Fitting a nanobody to a bacterial cysteine hydrolase family protein

The surface this nanobody covers on its target, a bacterial cysteine hydrolase family protein, consists mostly of loops, with some helix and a little strand. All structures and outcomes here are computed rather than measured, so read each binding effect as a prediction.

Target sequence: MTLRAIGIDTALIIIDLQQGTAKNPFIHPIGGVIENASKLVTVFRRHQFPVVFISFRPNARPSRNDSIKTGAQEAPVDFLSPLPALHPAPGDILIEKTTWSAFAGTELDPILKERGITRLVLAGVATSIGVESSARAAYDLGYGLVVVSDAITDLRRETHDNSLERVFPIIAEIGLTVDVIGAFED

Starting nanobody: QVQLQESGGGLVQPGGSLRLSCAASGLTLSEFAVSWYRQAPGKERELVATTDAGDTSIQYADSVKGRFTISRDNAKNTVSLQMNSLKPEDTAVYYCNLMRFEYYQYSFYWGQGTQVTVSS

Backbone model:
């Protein structure tokens, strides 16, 4: 896969890779997804391009689907805690969201626009939920997109494959972690 | 009506052992990631041990690694924490926690806690 070169107009967006969400039974071993995301963080930080960590605060908004049952007791204190393997650092952009899209109710768009960012590299979880919702919102806002196919995963194969095969090709370039690393202008 | 009840706490001498149990009702335990947390007086609640729904990824806090073992019995709907080589620093209220991502929402359940006191 050959990606367009990664330049100063590009930010890395890591979606919901955090202590609480990492406990979910994803269809791919989460350790591999985290390792690939870490490689992306490293290369973006090395080039001084923005790295954005999106964290999800669970159950901050009530469901409108009456068939959904929740045991809505308090989340563990470490649910939002960052993953040390991603090497979060001073100067990284930290955005907390309370719903699916990284853009919904957050300052992400104005922060990215202020920095002249017009293209996003997306990684994280879940493919058909937070990643897809964020990708669709970013597309509507005019961003170019790269989805890193070996740095995303989902809870079900069918929804993961639908996003990757039916949705993302319409709105994004798709590549592997190695393709993104190889696309940097050095 | 989901209910979690911890048991097995008590007073023990340093170097001793305890086995904590968490009995769950009103749910199917095999669907949940299970964790033990503890809270010492004046401290924040901290993770002790956790495992995912399939028991394929088990993690322990560094302070308990090699001494504590988390396990579950899905047929009996119980979670256990075997605690060996206990130290005064292990003194805390211990809580079981269950977590599941269901229908695009998170479910969390907590027990009421069981006191473990390690003193000479």
């Amino acid at each position: 896969m050959t990606l367009r070169a990664i330049g100063i107009d590009t930010a890395l967006i890591i979606i919901d890779l955090q202590q609480g969400t990492a406990k979910n039974p994803f269809i791919h071993p989460i350790g591999g997804v985290i390792e690939n995301a870490s490689k992306l963080v490293t290369v973006f930080r090395r080039h001084q391009f923005p790295v954005v960590f999106i964290s999800f605060r669970p159950n901050a908004r009530p469901s409108r689907n009456d068939s959904i049952k929740t045991g809505a007791q308090e989340a563990p204190v470490d649910f939002l805690s960052p993953l040390p393997a991603l090497h979060p650092a001073p100067g990284d952009i930290l955005i907390e969201k309370t719903t699916w899209s990284a853009f919904a109710g957050t300052e992400l768009d104005p922060i990215l626009k202020e920095r002249g960012i017009t293209r996003l590299v997306l990684a994280g979880v879940a493919t058909s939920i937070g990643v897809e919702s964020s990708a669709r919102a970013a597309y509507d806002l005019g961003y170019g997109l790269v989805v890193v196919s070996d740095a995303i995963t989902d809870l079900r194969r069918e929804t993961h494959d639908n996003s990757l095969e039916r949705v993302f090709p319409i709105i994004a370039e798709i590549g592997l972690t190695v393709d993104v690393i190889g696309a940097f202008e050095d | 009506q989901v209910q979690l009840q911890e048991s097995g706490g008590g007073l023990v001498q340093p170097g001793g052992s305890l086995r904590l149990s968490c009995a769950a009702s009103g749910l199917t335990l095999s669907e949940f990631a299970v964790s033990w947390y503890r809270q010492a007086p004046g401290k924040e609640r901290e993770l002790v041990a956790t495992t995912d729904a399939g028991d394929t990824s088990i993690q322990y806090a560094d302070s308990v690694k090699g001494r504590f073992t988390i396990s579950r019995d899905n047929a009996k709907n119980t979670v256990s924490l075997q605690m060996n080589s206990l130290k005064p620093e292990d003194t805390a209220v211990y809580y079981c926690n269950l977590m599941r991502f269901e229908y695009y929402q998170y479910s969390f359940y907590w027990g009421q806690g069981t006191q473990v006191t390690v003193s000479s």

Numbering runs sequentially along each chain, without an antibody scheme. Substitutions are always in the binder, whose binding loops are CDR1, CDR2 and CDR3. Each round starts from the best design so far, the parent.

Problem 1. Does predicted binding survive S57N+Y103D intact?

Solution. Yes, it is about level, and the parent stays. In CDR2, N57 only grazes target A22 and I30. In CDR3, D103 gives up the tyrosine's packing against target I68, which appears dispensable here.

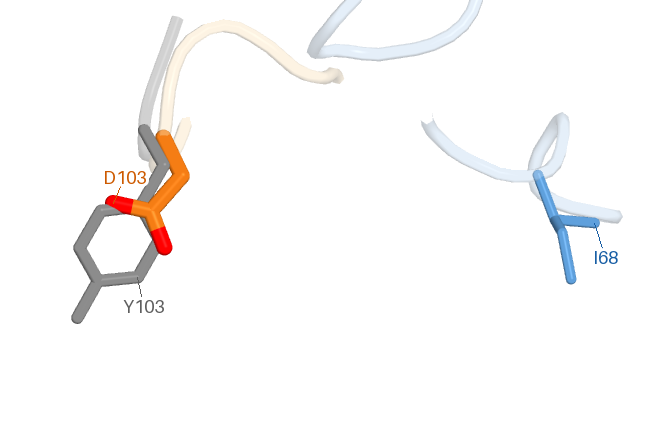
Y103D near target I68, with the old side chain gray, the new one orange and target residues blue. Each close-up shows one of several predicted models, with close polar atoms joined by dashes; a bond that most other predictions lack is treated as absent in the text.

Problem 2. How does Y104E+Y106F stack up against the parent?

Solution. Behind it in predicted binding. In CDR3, E104 still touches target W100 but loses I129. F106 keeps its packing against target F56, P58 and F79 but lacks the hydroxyl to hydrogen-bond with N24. Either loss could matter.

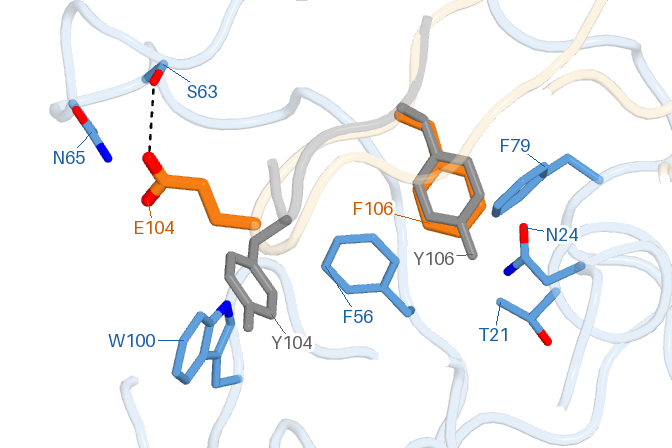
Y104E+Y106F with target N24, F56, F79 and W100.

Problem 3. Consider S107N+F108H. Does it raise, lower or preserve predicted binding?

Solution. It lowers it sharply. In the parent's CDR3, S107 hydrogen-bonds to the target's G71 backbone, and F108 nestles among target P58, E74, A75, P76 and F79. Polar histidine may suit that largely nonpolar patch poorly, but the variant cannot be placed reliably, so its contacts are unknown.

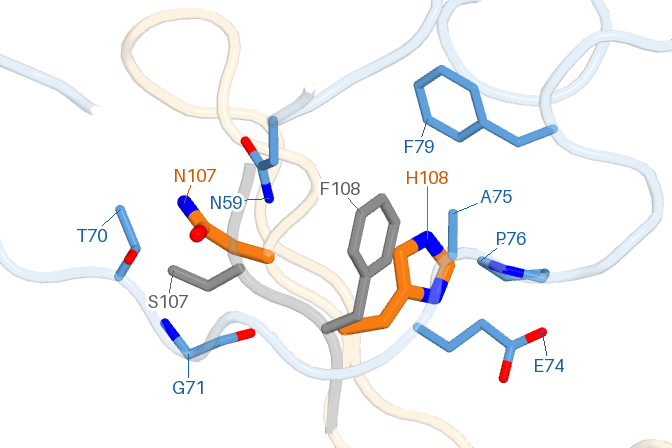
S107N+F108H overlaid on the parent's pose, with target G71, P76 and F79.

Problem 4. Claim: Y104D+Y106Q is a better predicted binder than the parent. Agree or disagree?

Solution. Disagree; it is predicted to bind far worse. D104 trades target I129 for F56, while Q106 keeps the tyrosine's packing partners but loses the hydrogen bond to target N24. Smaller polar side chains probably cannot fill the space as the rings do.

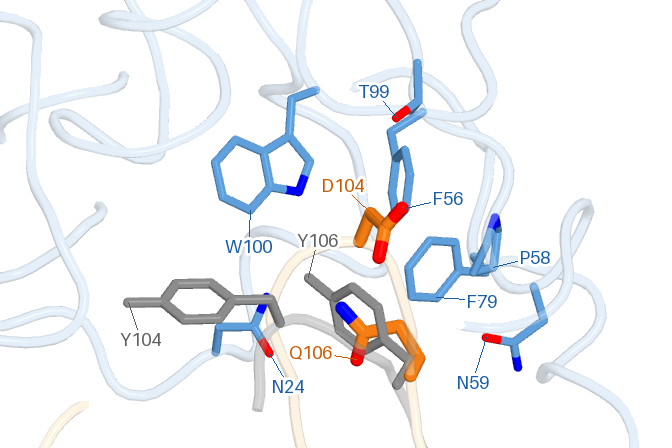
Y104D+Y106Q with target N24, F56, P58 and W100.

Problem 5. Does predicted binding survive M99Q+F101A intact?

Solution. Yes, and it improves, making this the parent. In CDR3, Q99 keeps methionine's contact with target F79 and exchanges packing on K23 for a hydrogen bond to the G20 backbone. A101 gives up target I129 and L155 and merely brushes N24. The amide's new bond may outweigh the lost packing, though neither substitution is tested alone.

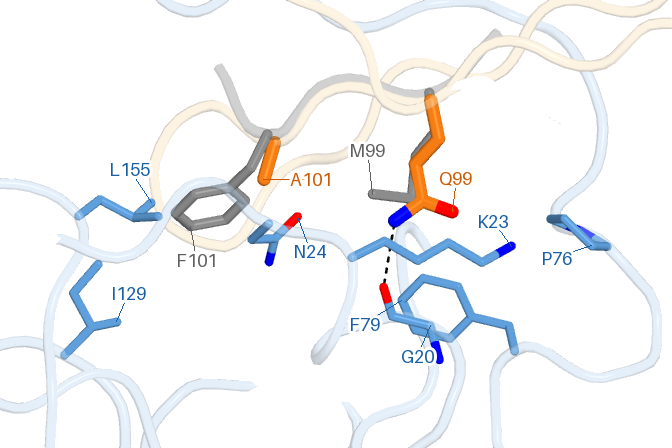
M99Q+F101A with target G20, F79, I129 and L155.

Problem 6. How does Y103D+Y106G stack up against the parent?

Solution. Far behind it in predicted binding. In this parent, Y103 touches target I68 and I129 and hydrogen-bonds to R156; aspartate keeps none of this. G106 retains only the backbone bond to target N59. Since Y103D is tolerated in round 1, albeit in another parent, losing the ring at 106 is the likelier cause.

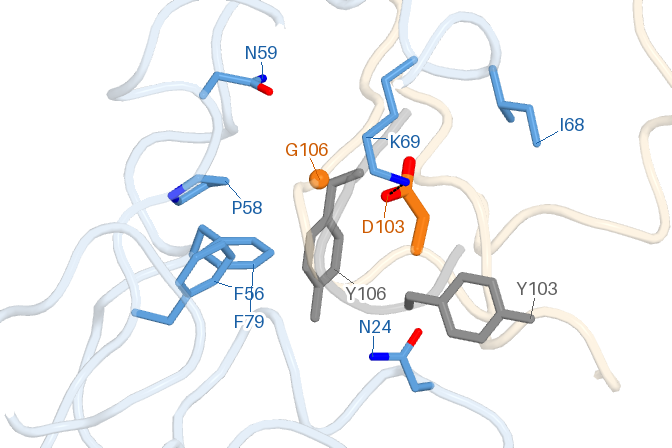
Y103D+Y106G with target F56, N59, I68 and F79.

Problem 7. Consider Y103W+Y106S. Does it raise, lower or preserve predicted binding?

Solution. It lowers it greatly. W103 rests against target R156 and T159 but loses I68, I129 and the hydrogen bond. S106, like glycine, keeps just the backbone bond to target N59, suggesting that a hydroxyl without tyrosine's reach and bulk is insufficient.

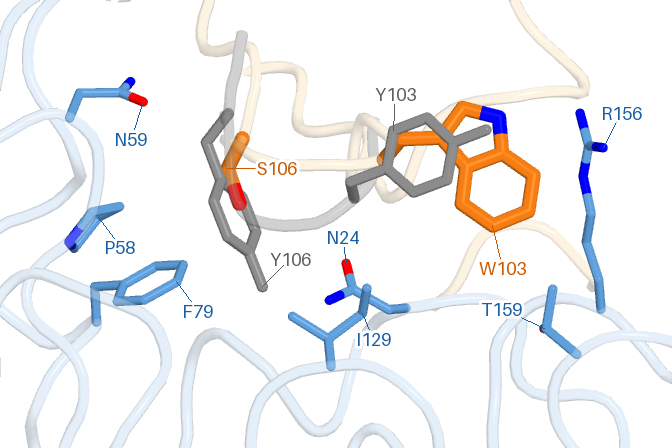
Y103W+Y106S with target N24, N59, R156 and T159.

Problem 8. Claim: A33D+A53E is a better predicted binder than the parent. Agree or disagree?

Solution. Disagree; its computed binding is worse. D33 in CDR1 forms a salt bridge with target K23, but binder S35, Y37 and T50 all lose their hold on that lysine. In CDR2, E53 loses alanine's contact with target P25. The new charge pair apparently fails to repay these losses.

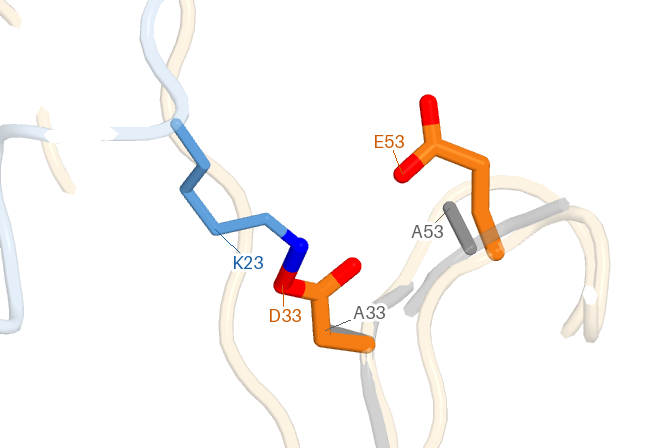
A33D+A53E near target K23, with the parent overlaid on the variant's pose.

Problem 9. Does predicted binding survive E102D+Y103V+F108L intact?

Solution. No, it weakens severely, and no reliable pose emerges to explain why. In the parent, E102 only skims target I68, whereas Y103 and F108 are well packed. Losing either ring could be responsible, though the result echoes round 3, which also replaces F108.

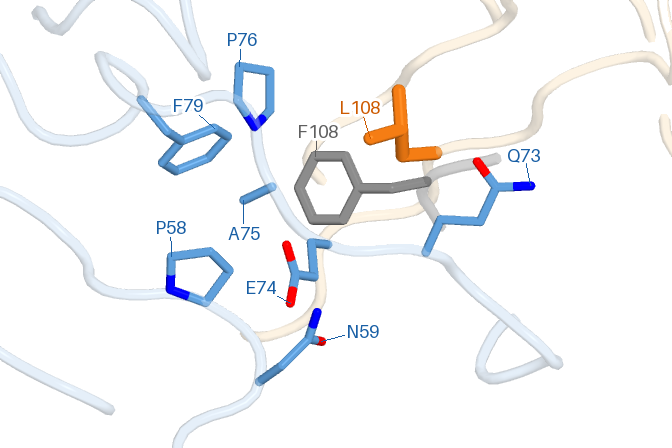
F108L with target P58, A75, P76 and F79.

Problem 10. How does S35Y+T50P stack up against the parent?

Solution. Far behind it in modelled binding. In CDR1, Y35 leans on target K23 where serine offers a hydrogen bond, and in CDR2, P50 loses touch with that lysine. Binder Q99 also loses its bond to target G20. Tyrosine may crowd the site, or proline may distort the backbone.

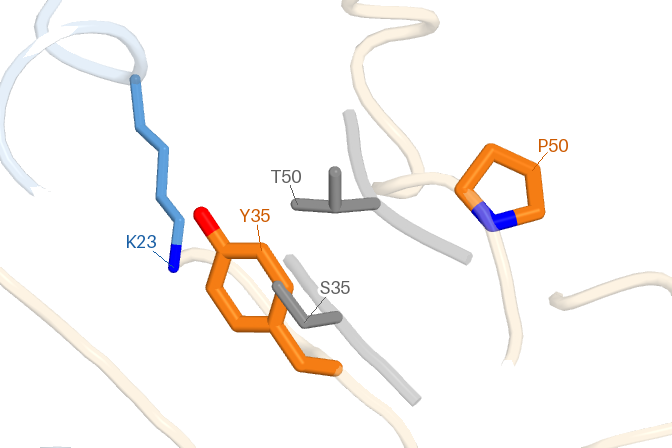
S35Y+T50P with target K23.

Problem 11. Consider E102W+Y104V. Does it raise, lower or preserve predicted binding?

Solution. It roughly preserves it, and the parent stays. W102 settles against target I68, while V104 keeps target F56 and W100 but loses I129. Position 104 may need nonpolar character more than a ring, or a gain at 102 may mask a loss.

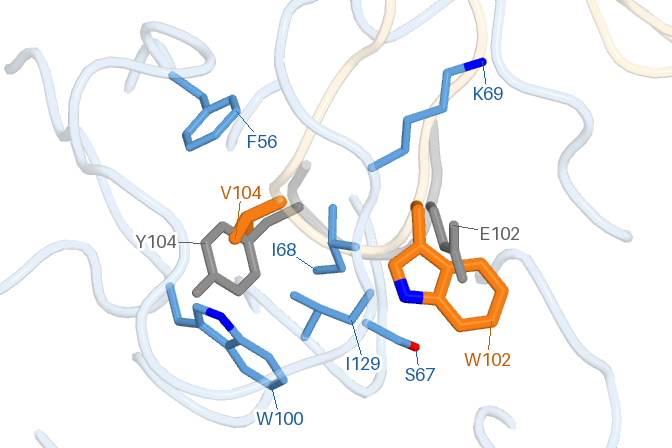
E102W+Y104V with target F56, I68, W100 and I129.

Problem 12. Claim: A33L+Y106L+S107T is a better predicted binder than the parent. Agree or disagree?

Solution. Disagree; it is expected to bind far worse. L33 still touches target K23, but binder S35 and T50 let go of it. L106 packs against target F56, P58 and F79 without bonding to N24 or N59. T107 swaps the bond to target G71 for contact with A72. Packing seems a poor replacement for these hydrogen bonds.

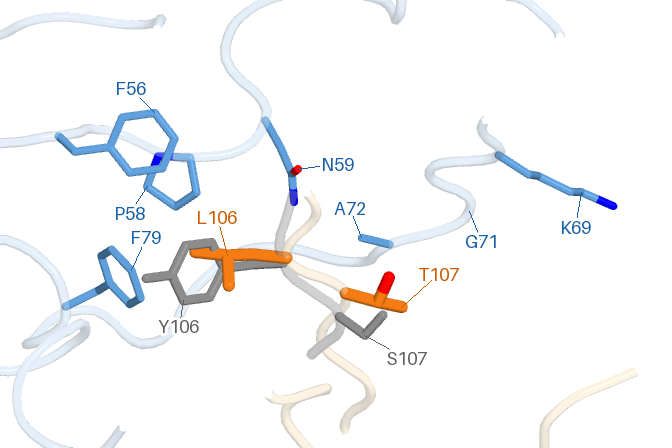
Y106L+S107T with target F56, N59, G71 and A72.

Problem 13. Does predicted binding survive D52N+S57Y intact?

Solution. Yes, and it improves, so both CDR2 substitutions carry forward. N52 lies against target K23 just as aspartate does. Y57 reaches target A22 and I30, where serine makes no lasting contact, and binder Q59 gains a hydrogen bond to target Q19. Covering that nonpolar helical surface plausibly helps, although N52 may contribute.

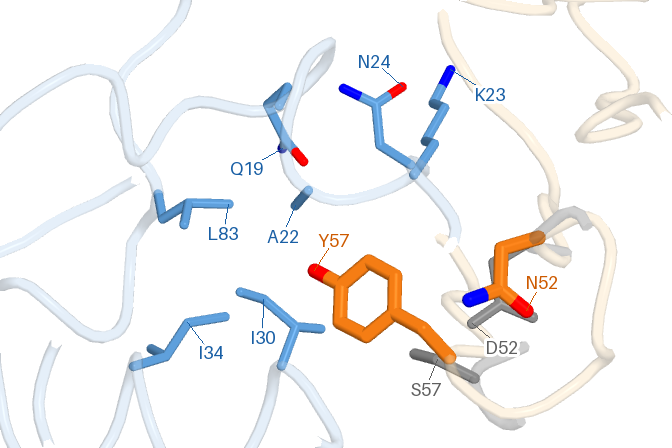
D52N+S57Y with target Q19, A22, K23 and I30.

Problem 14. How does A53V+G54L+A101L stack up against the parent?

Solution. Ahead of it in predicted binding, and it becomes the parent. V53 and L54 both gain packing against target P25, and V53 forms a backbone-to-backbone hydrogen bond with target K23. L101 rests on target N24, which alanine hardly reaches. Nonpolar side chains likely suit the proline ring, but the credit cannot be divided.

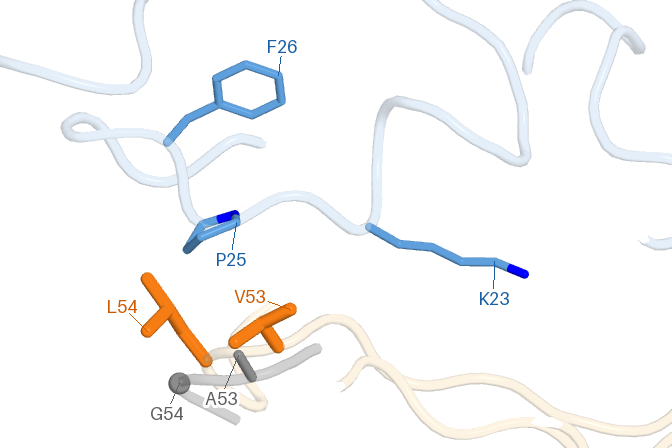
A53V+G54L with target K23, P25 and F26.

Problem 15. Consider L101E+F108A. Does it raise, lower or preserve predicted binding?

Solution. It lowers it steeply. E101 hydrogen-bonds to target N24 and touches F56 and F79, but A108 loses all the ring's packing, making only a backbone bond to target Q73. The binder shifts, and its framework Y37 leaves target P76 and D78. This suggests that F108 anchors the pose.

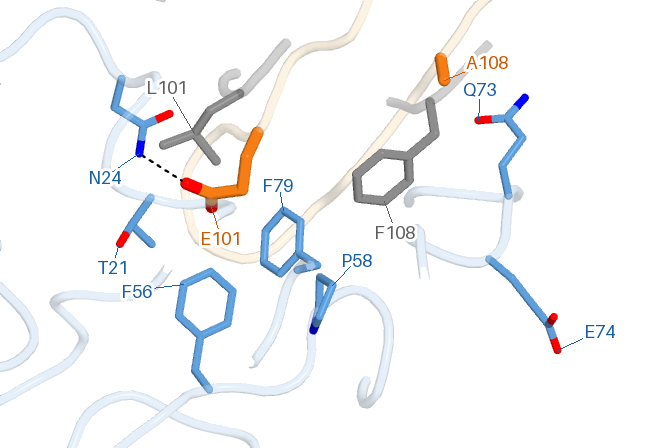
L101E+F108A with target N24, P58, Q73 and F79.

The best design comes from round 14. It carries D52N+A53V+G54L+S57Y+M99Q+F101L and is predicted to bind far better than the start, with a confidently modelled interface.

Final nanobody: QVQLQESGGGLVQPGGSLRLSCAASGLTLSEFAVSWYRQAPGKERELVATTNVLDTYIQYADSVKGRFTISRDNAKNTVSLQMNSLKPEDTAVYYCNLQRLEYYQYSFYWGQGTQVTVSS

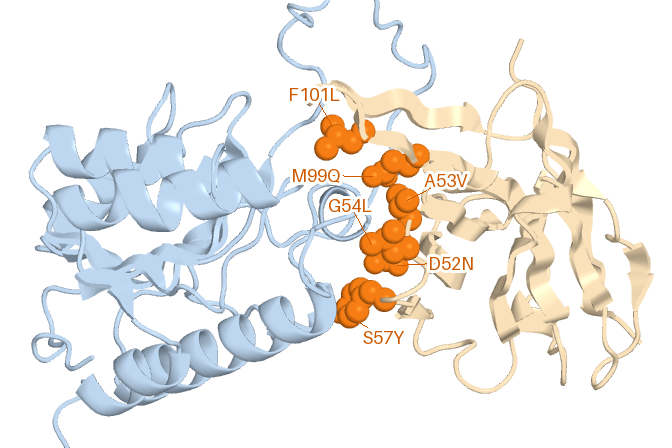
The final complex, with the target pale blue, the binder pale orange and side chains that differ from the start as orange spheres.

Against this target, the predictions favor an aromatic core in CDR3. Tyrosine at 106 covers target F56, P58 and F79 while bonding to N24, and phenylalanine at 108 sits among target P58, P76 and F79. Small polar S107, the amide of Q99, and framework Y37 and W110 add hydrogen bonds around them.

Around target K23, the predictions favor small side chains at binder positions 33, 35 and 50. Further out, they favor nonpolar residues at 53 and 54 against target P25, and tyrosine at 57 against target I30, though each arrives alongside other substitutions. Binder positions 101 to 104 appear more adaptable. The changes to avoid are those found only in poorer variants: replacing Y106 or F108, putting an acid at 53, 101 or 104, and introducing bulk, charge or proline at the small positions that cradle the target's lysine.